The target is an F5/8 type C domain-containing protein from Oomycota.

Target sequence: MDLTLEEEGAQVTAATSFDPNFPPSNILDGEQGTKWITTGSFPQEVIVQLATTASISRVKTWSMNAKEVSVEVCSGPAPTKWEKLYDSKLSENDGNLQIESENVKLGDASFIKFKILSGWNDFVTLNRVSVEGSTLRR

Starting minibinder: QRFYRRRRPPGMLYNYILYDGEEYKALVERAEVEDEDGEIYNVYVYTDEDGEEHIFDTFDELVEFLVEENNLELIQ

Here is the predicted structure of the unmutated complex.
Amino acid sequence: MDLTLEEEGAQVTAATSFDPNFPPSNILDGEQGTKWITTGSFPQEVIVQLATTASISRVKTWSMNAKEVSVEVCSGPAPTKWEKLYDSKLSENDGNLQIESENVKLGDASFIKFKILSGWNDFVTLNRVSVEGSTLRR
Amino acid sequence: QRFYRRRRPPGMLYNYILYDGEEYKALVERAEVEDEDGEIYNVYVYTDEDGEEHIFDTFDELVEFLVEENNLELIQ
Repeated sequence: MDLTLEEEGAQVTAATSFDPNFPPSNILDGEQGTKWITTGSFPQEVIVQLATTASISRVKTWSMNAKEVSVEVCSGPAPTKWEKLYDSKLSENDGNLQIESENVKLGDASFIKFKILSGWNDFVTLNRVSVEGSTLRR
Repeated sequence: QRFYRRRRPPGMLYNYILYDGEEYKALVERAEVEDEDGEIYNVYVYTDEDGEEHIFDTFDELVEFLVEENNLELIQ
């Protein structure tokens, strides 16, 4: 189950960039063709709140022109204490869509932060995220 | 010597988002400032609804401030 789908109750709580035509909520619609466009200086960051706390096992990202990315989680009731899940360096992929998939061992999370630390171009997008895991509900 | 000045890069092209369950409601920018010793810092500047600027060294500090002020709507 993709825990970062808006239809599953996930929402963006904060982001460092907003363009009304390409808002950060586009990363939660399950579509790689929609996008959040980052503007301005790096780092660019987006925080997603999951509908319920979960144990994360895999993270996938679809992006364009991203170079260095970092993903962090927070298991608390507010998005205020972050723990690194992974870093990645993405190839330019000739300017085409970059698809990353990262298996992770640990990560109780109520919030997930995706950080774009640098880019291959002036325009960097995050098109979709997908987070797999199991809820802590029994 | 008490001077801090924003160094305003041309074409600042960002907006920022504090989502309240309906729409994004806060203007946050990444800016460079210079302190009295000439040191350059990159900061986050939150402009509230009254037009007042609040300056933070990191996005995490900005978010913590907004949580404490109940300016973020979180899933209950």

All structures and binding outcomes here are computational estimates, and none has been measured.

## Design 1

Q: What does N15V, in the binder's first strand, do to the starting design?

A: Predicted binding is much stronger, and this design becomes the parent for further changes. N15 makes a backbone hydrogen bond with target F18, whereas valine rests against target T16. The binder shifts, so that its Y14 takes over the F18 bond and its Y16 meets target V12 and A14. Valine's preference for strands may encourage this new pairing.

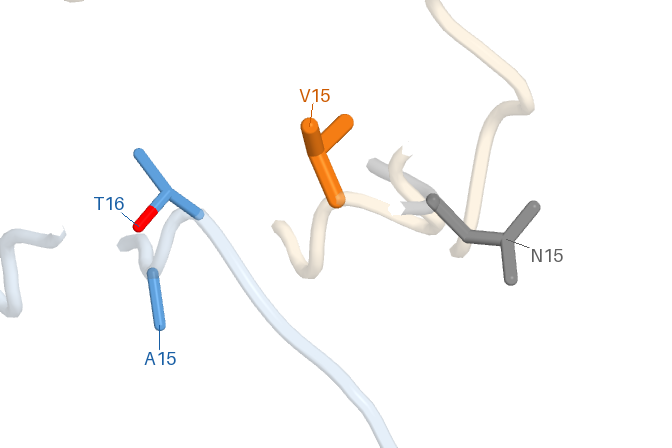
N15V near target A15 and T16, with the old binder overlaid on the new pose, the old side chain gray, the new one orange and target residues blue. Each close-up shows one of several predicted models, with close polar atoms joined by dashes; the discussion ignores those that don't recur across predictions.

## Design 2

Q: How does V15L, one carbon larger, compare with the parent?

A: It is a far poorer predicted binder, so valine stays. Valine sits against target T16, but the leucine design cannot be placed reliably, leaving no new contacts to explain the drop.

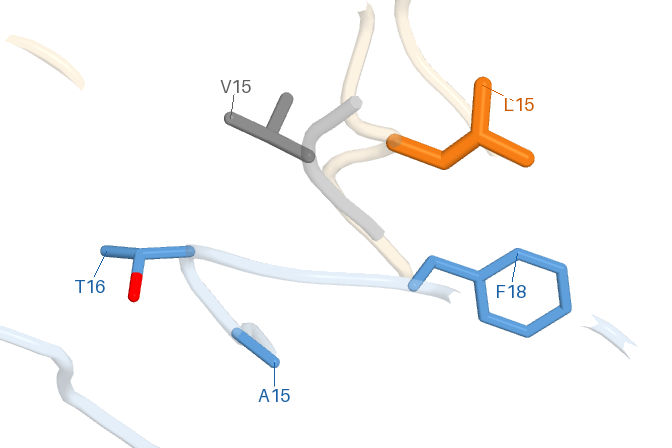
V15L beside target A15, T16 and F18.

## Design 3

Q: What happens when I17V trims a first-strand side chain?

A: Predicted binding is about the same, and the parent keeps I17. Both residues only graze target T13 and A14, so the extra carbon probably contributes little.

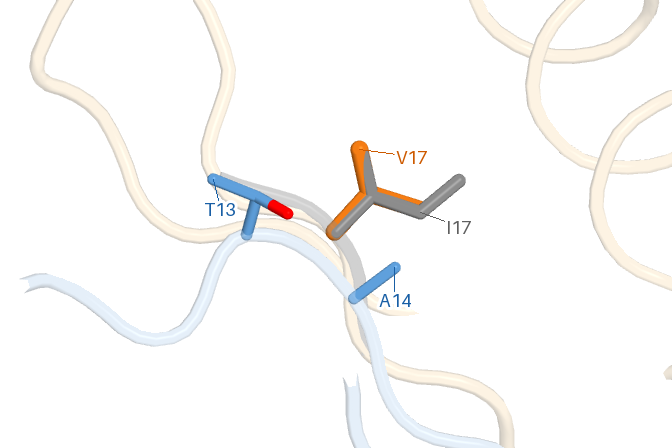
I17V with target T13 and A14.

## Design 4

Q: D60F replaces an acid on the binder's helix with an aromatic ring. What follows?

A: The change is computed to be neutral and is not kept. D60 forms a salt bridge with target K113 and a hydrogen bond with W82, but lies near the like charge of target E45. Phenylalanine instead leans on target P79 and T80. The gains and losses may cancel.

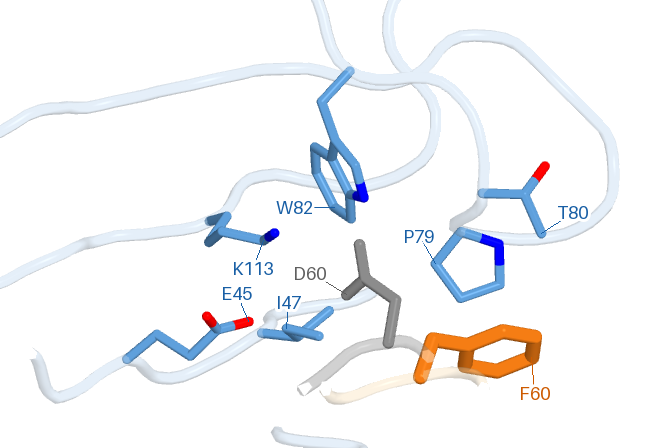
D60F among target E45, P79, T80, W82 and K113.

## Design 5

Q: How does L13Q, a polar change in the first strand, fare?

A: It is predicted to boost binding and joins N15V in the parent. Leucine only brushes the target's loops, while glutamine hydrogen-bonds to the backbone of target T16 and S41 and lies against G40. Binder K25 and Y44 also gain contacts with target F18 and T16, respectively. Exposed loop backbone plausibly suits an amide better than a bulky hydrocarbon.

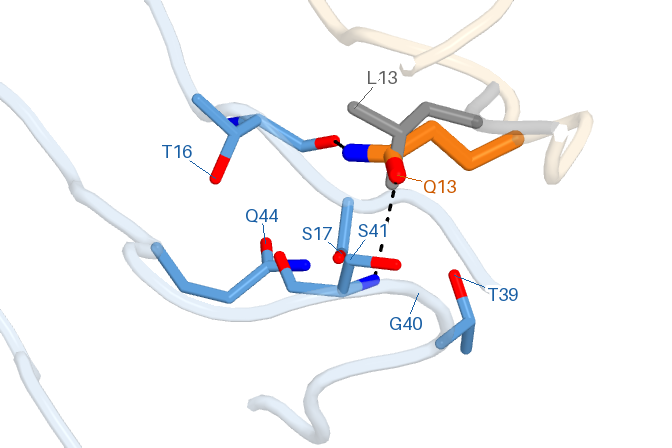
L13Q near target T16, S17, G40 and S41.

## Design 6

Q: What if Q13A cuts that side chain to a methyl group?

A: Predicted binding holds steady, and Q13 remains. Alanine loses the hydrogen bonds and scarcely reaches target T39. Those bonds therefore look dispensable, and the preceding gain may owe more to removing leucine.

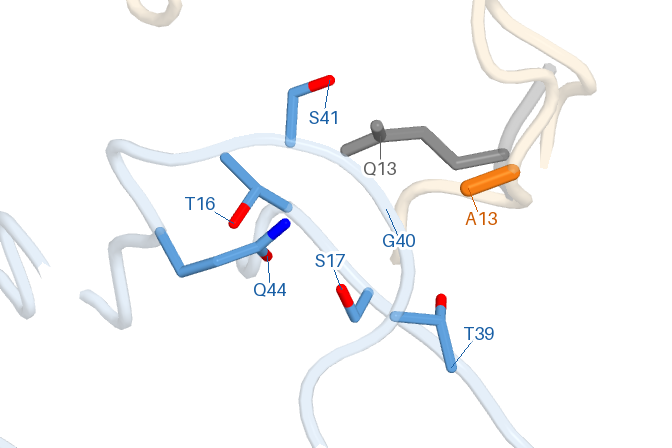
Q13A near target T16, T39, G40 and S41.

## Design 7

Q: Y44R puts a positive charge on the binder's third strand. What is the effect?

A: It is computed to be strongly unfavorable, so Y44 stays. Tyrosine's contact with target T16 gives way to a salt bridge with target E45, and binder Q13 loses contact with target G40. One possibility is that the ion pair cannot repay the cost of confining a flexible, charged side chain here.

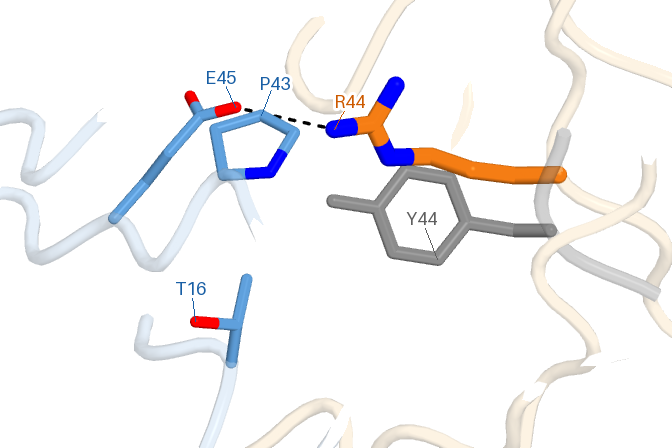
Y44R with target T16, P43 and E45.

## Design 8

Q: What comes of P10L, early in the first strand?

A: The design is a better predicted binder, making the parent N15V+L13Q+P10L. Proline has no lasting target contact, whereas leucine settles against target S41. Binder N42 gains contact with target P43, though binder Q13 loses its bond to S41. Added packing may help, as may removing a proline, which fits poorly in regular strands.

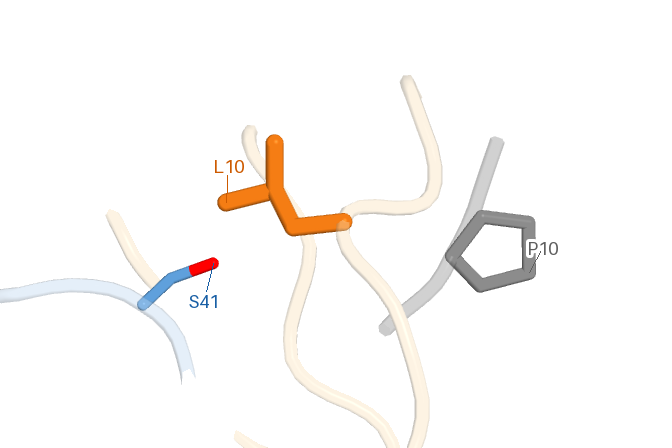
P10L beside target S41.

## Design 9

Q: Does R30N, in the second strand, alter predicted binding?

A: Hardly at all, and R30 is retained. Arginine hydrogen-bonds to the backbone of target S41 and P43. Asparagine keeps only the S41 bond, suggesting that the other adds little.

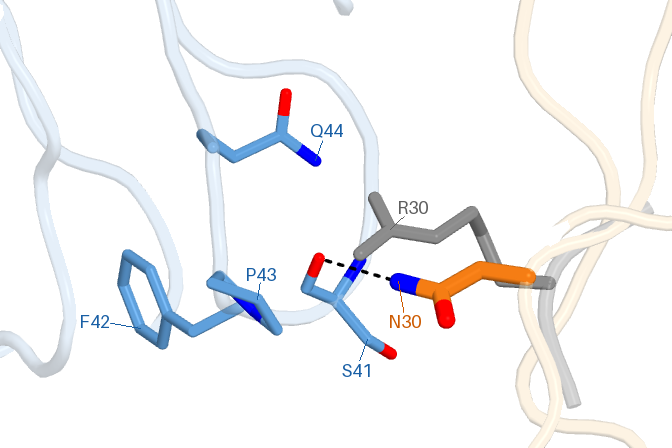
R30N along target S41, F42, P43 and Q44.

## Design 10

Q: How does Y16R, in the first strand, compare with the parent?

A: It is predicted to diminish binding and is set aside. Tyrosine covers target V12, A14, F18 and P24. Arginine preserves the backbone pairing with target A15 and the F18 and P24 contacts, but trades packing against V12 and A14 for a hydrogen bond to V12's backbone. This nonpolar patch probably prefers a ring to a charge.

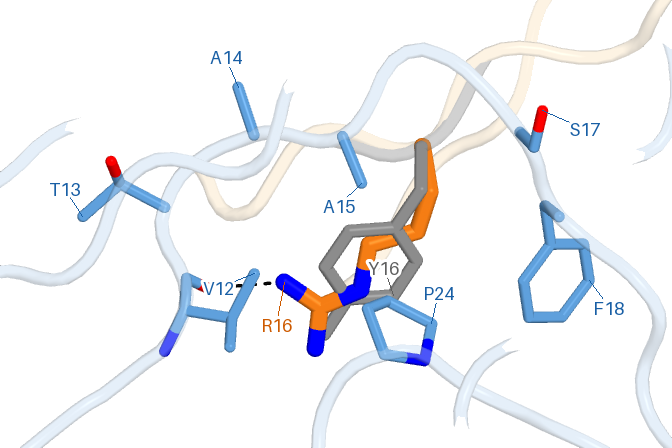
Y16R among target V12, A14, A15, F18 and P24.

## Design 11

Q: What does V15L do now that the parent also carries L13Q+P10L?

A: Predicted binding is essentially unchanged, and V15 stays. Leucine rests on target T16 just as valine does. The contrast with design 2 suggests that the two intervening changes, singly or together, steady the interface enough to accommodate it.

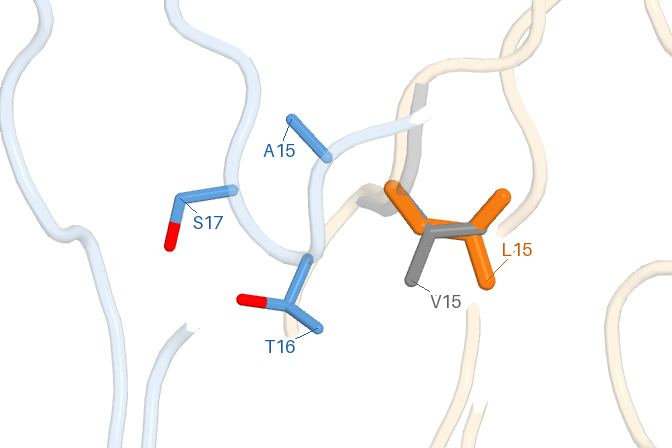
V15L beside target A15, T16 and S17.

## Design 12

Q: F59W enlarges a ring on the binder's helix. How does it fare?

A: Predicted binding is much weaker, so F59 is kept. Phenylalanine spans target A14, A15, T16, E45 and I47, while tryptophan loses E45 and I47. Neighboring binder D60 also loses its bonds to target W82 and K113. The larger ring may keep the helix from seating properly.

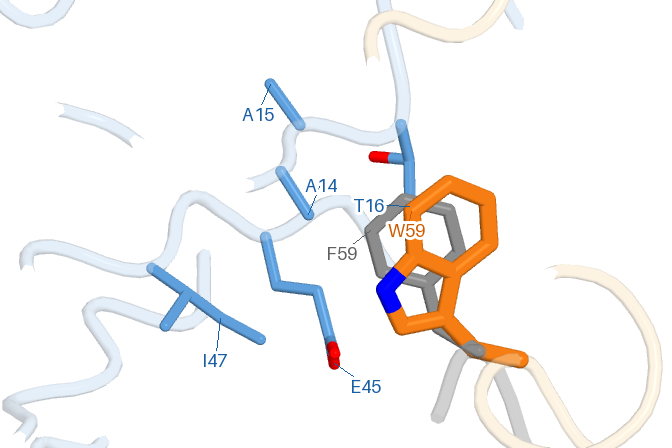
F59W against target A14, A15, T16, E45 and I47.

## Design 13

Q: What results from Y44N, which puts a small, neutral residue on the third strand?

A: The computed effect is negligible, and the parent stands. Asparagine gives up tyrosine's contact with target T16 and finds no stable replacement. The ring thus seems optional, which points to arginine itself as the trouble in design 7.

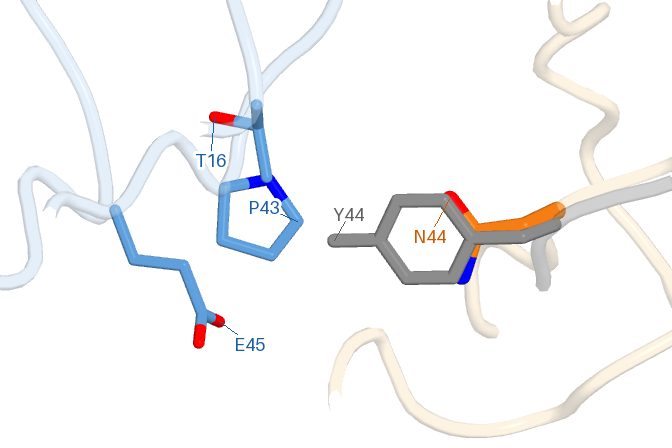
Y44N with target T16, P43 and E45.

## Design 14

Q: What happens when Y16F removes the tyrosine hydroxyl?

A: The design is an equally good predicted binder, and Y16 remains. Phenylalanine covers the same target V12, A14, F18 and P24 and keeps the backbone pairing with A15. Together with Y16R, this suggests that the ring is what matters.

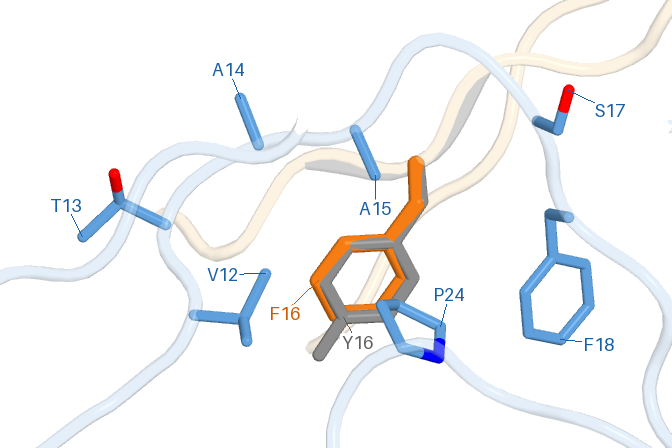
Y16F among target V12, A14, A15, F18 and P24.

## Design 15

Q: How does I75V, in the loop at the binder's end, compare?

A: Predicted binding stays level, and the change is not carried forward. Either residue touches target F18, so the smaller one apparently suffices.

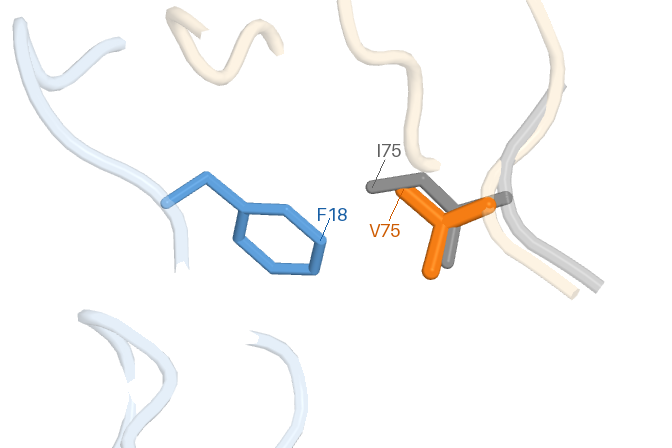
I75V next to target F18.

## Design 16

Q: F59Q swaps a ring on the helix for an amide. What follows?

A: It is predicted to diminish binding sharply, and F59 stays. No dependable bound arrangement emerges, so glutamine's contacts are unknown. Given the tryptophan result, the surface formed by target A14, A15, T16, E45 and I47 seems to need a nonpolar group of about phenylalanine's size.

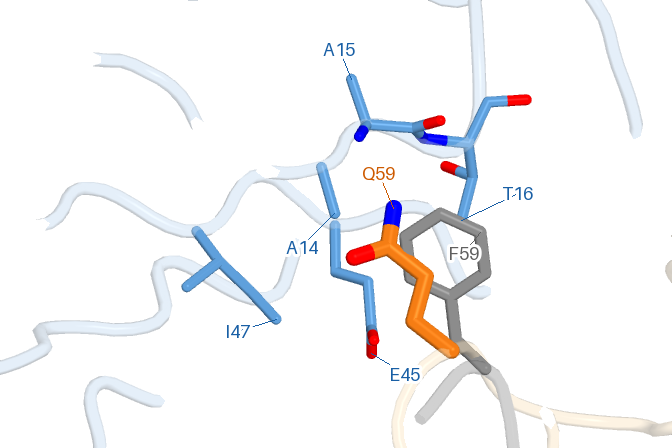
F59Q with target A14, A15, T16, E45 and I47.

## Design 17

Q: What is the effect of V15D, an acid in the first strand?

A: The change is computed to be highly unfavorable and is dropped. Valine's packing against target T16 dwindles to glancing contact with A15 and T16. The binder shifts, its Y14 losing the backbone bond to target F18, its Y16 leaving A14 and its L10 leaving S41. Like the original asparagine, aspartate is polar and a poor strand former, which may undermine the pairing.

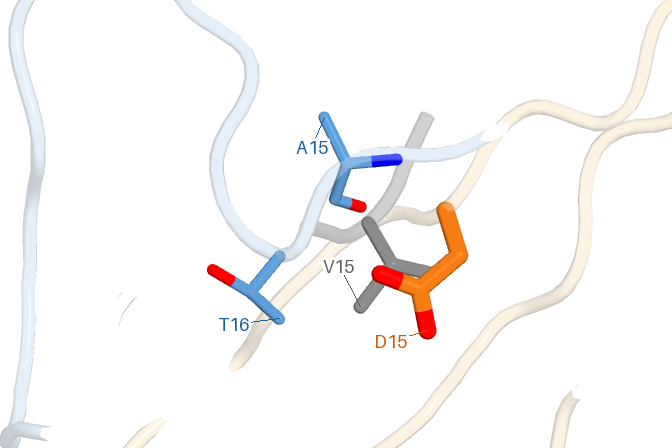
V15D beside target A15 and T16.

## Design 18

Q: What does Y4F do in the binder's opening loop?

A: It leaves predicted binding about the same, and Y4 is retained. Neither ring contacts the target consistently, so the hydroxyl likely has no interface role.

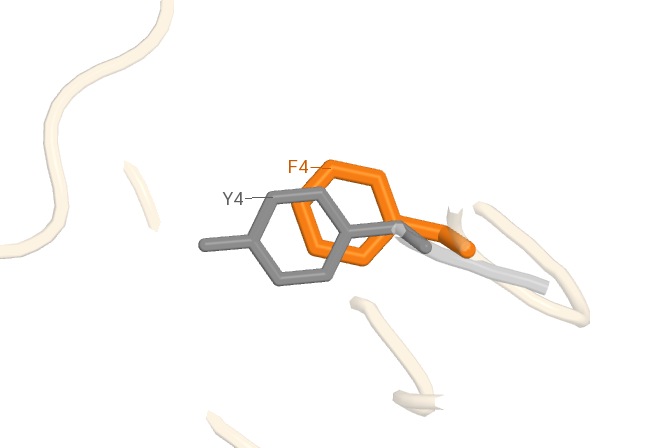
Y4F, with no target residue near enough to show.

## Design 19

Q: How does R30S, a much shorter side chain on the second strand, fare?

A: It is computed to be neutral, and the parent is unchanged. Serine loses arginine's hydrogen bonds to the backbone of target S41 and P43. Both appear expendable, perhaps because water can replace them.

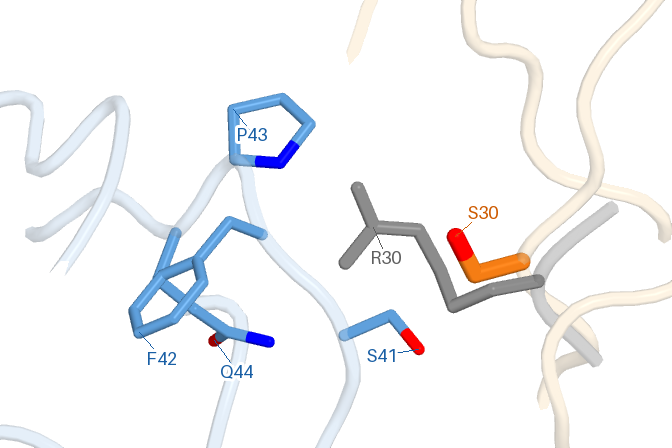
R30S along target S41, F42, P43 and Q44.

## What the predictions favor

The best design overall is P10L+L13Q+N15V, a far better predicted binder than the start, with a confidently modelled interface.

Final sequence: QRFYRRRRPLGMQYVYILYDGEEYKALVERAEVEDEDGEIYNVYVYTDEDGEEHIFDTFDELVEFLVEENNLELIQ

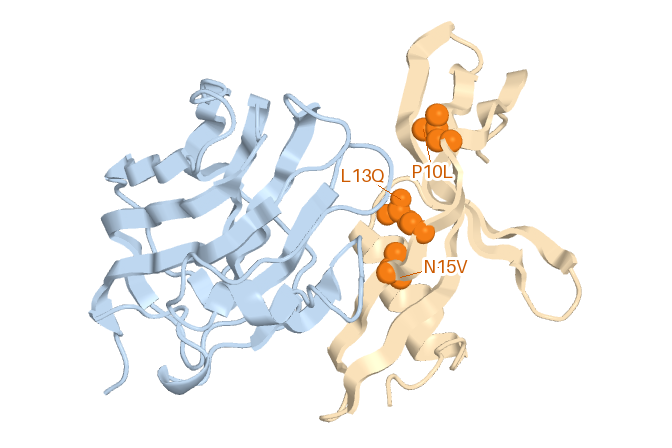
The final complex, with the target pale blue, the binder pale orange and side chains that differ from the start as orange spheres.

The predictions favor a binder strand whose Y14, Y16 and L18 pair with the backbone of target F18, A15 and T13, respectively. Binder position 15 wants a nonpolar residue against target T16, preferably valine, since leucine is tolerated only in the later parent. Two binder rings appear to carry much of the packing: tyrosine or phenylalanine at 16, over target V12, A14, F18 and P24, and phenylalanine at 59, reaching from target A14 to I47.

Near the target's S41 loop, the models prefer leucine to proline at binder position 10, and glutamine or alanine to leucine at 13. Binder positions 4, 17, 30, 60 and 75 tolerate the changes tried, and 44 accepts tyrosine or asparagine. The predictions argue against asparagine or aspartate at 15, tryptophan or glutamine at 59, and arginine at 16 or 44, even where it offers a new hydrogen bond or salt bridge.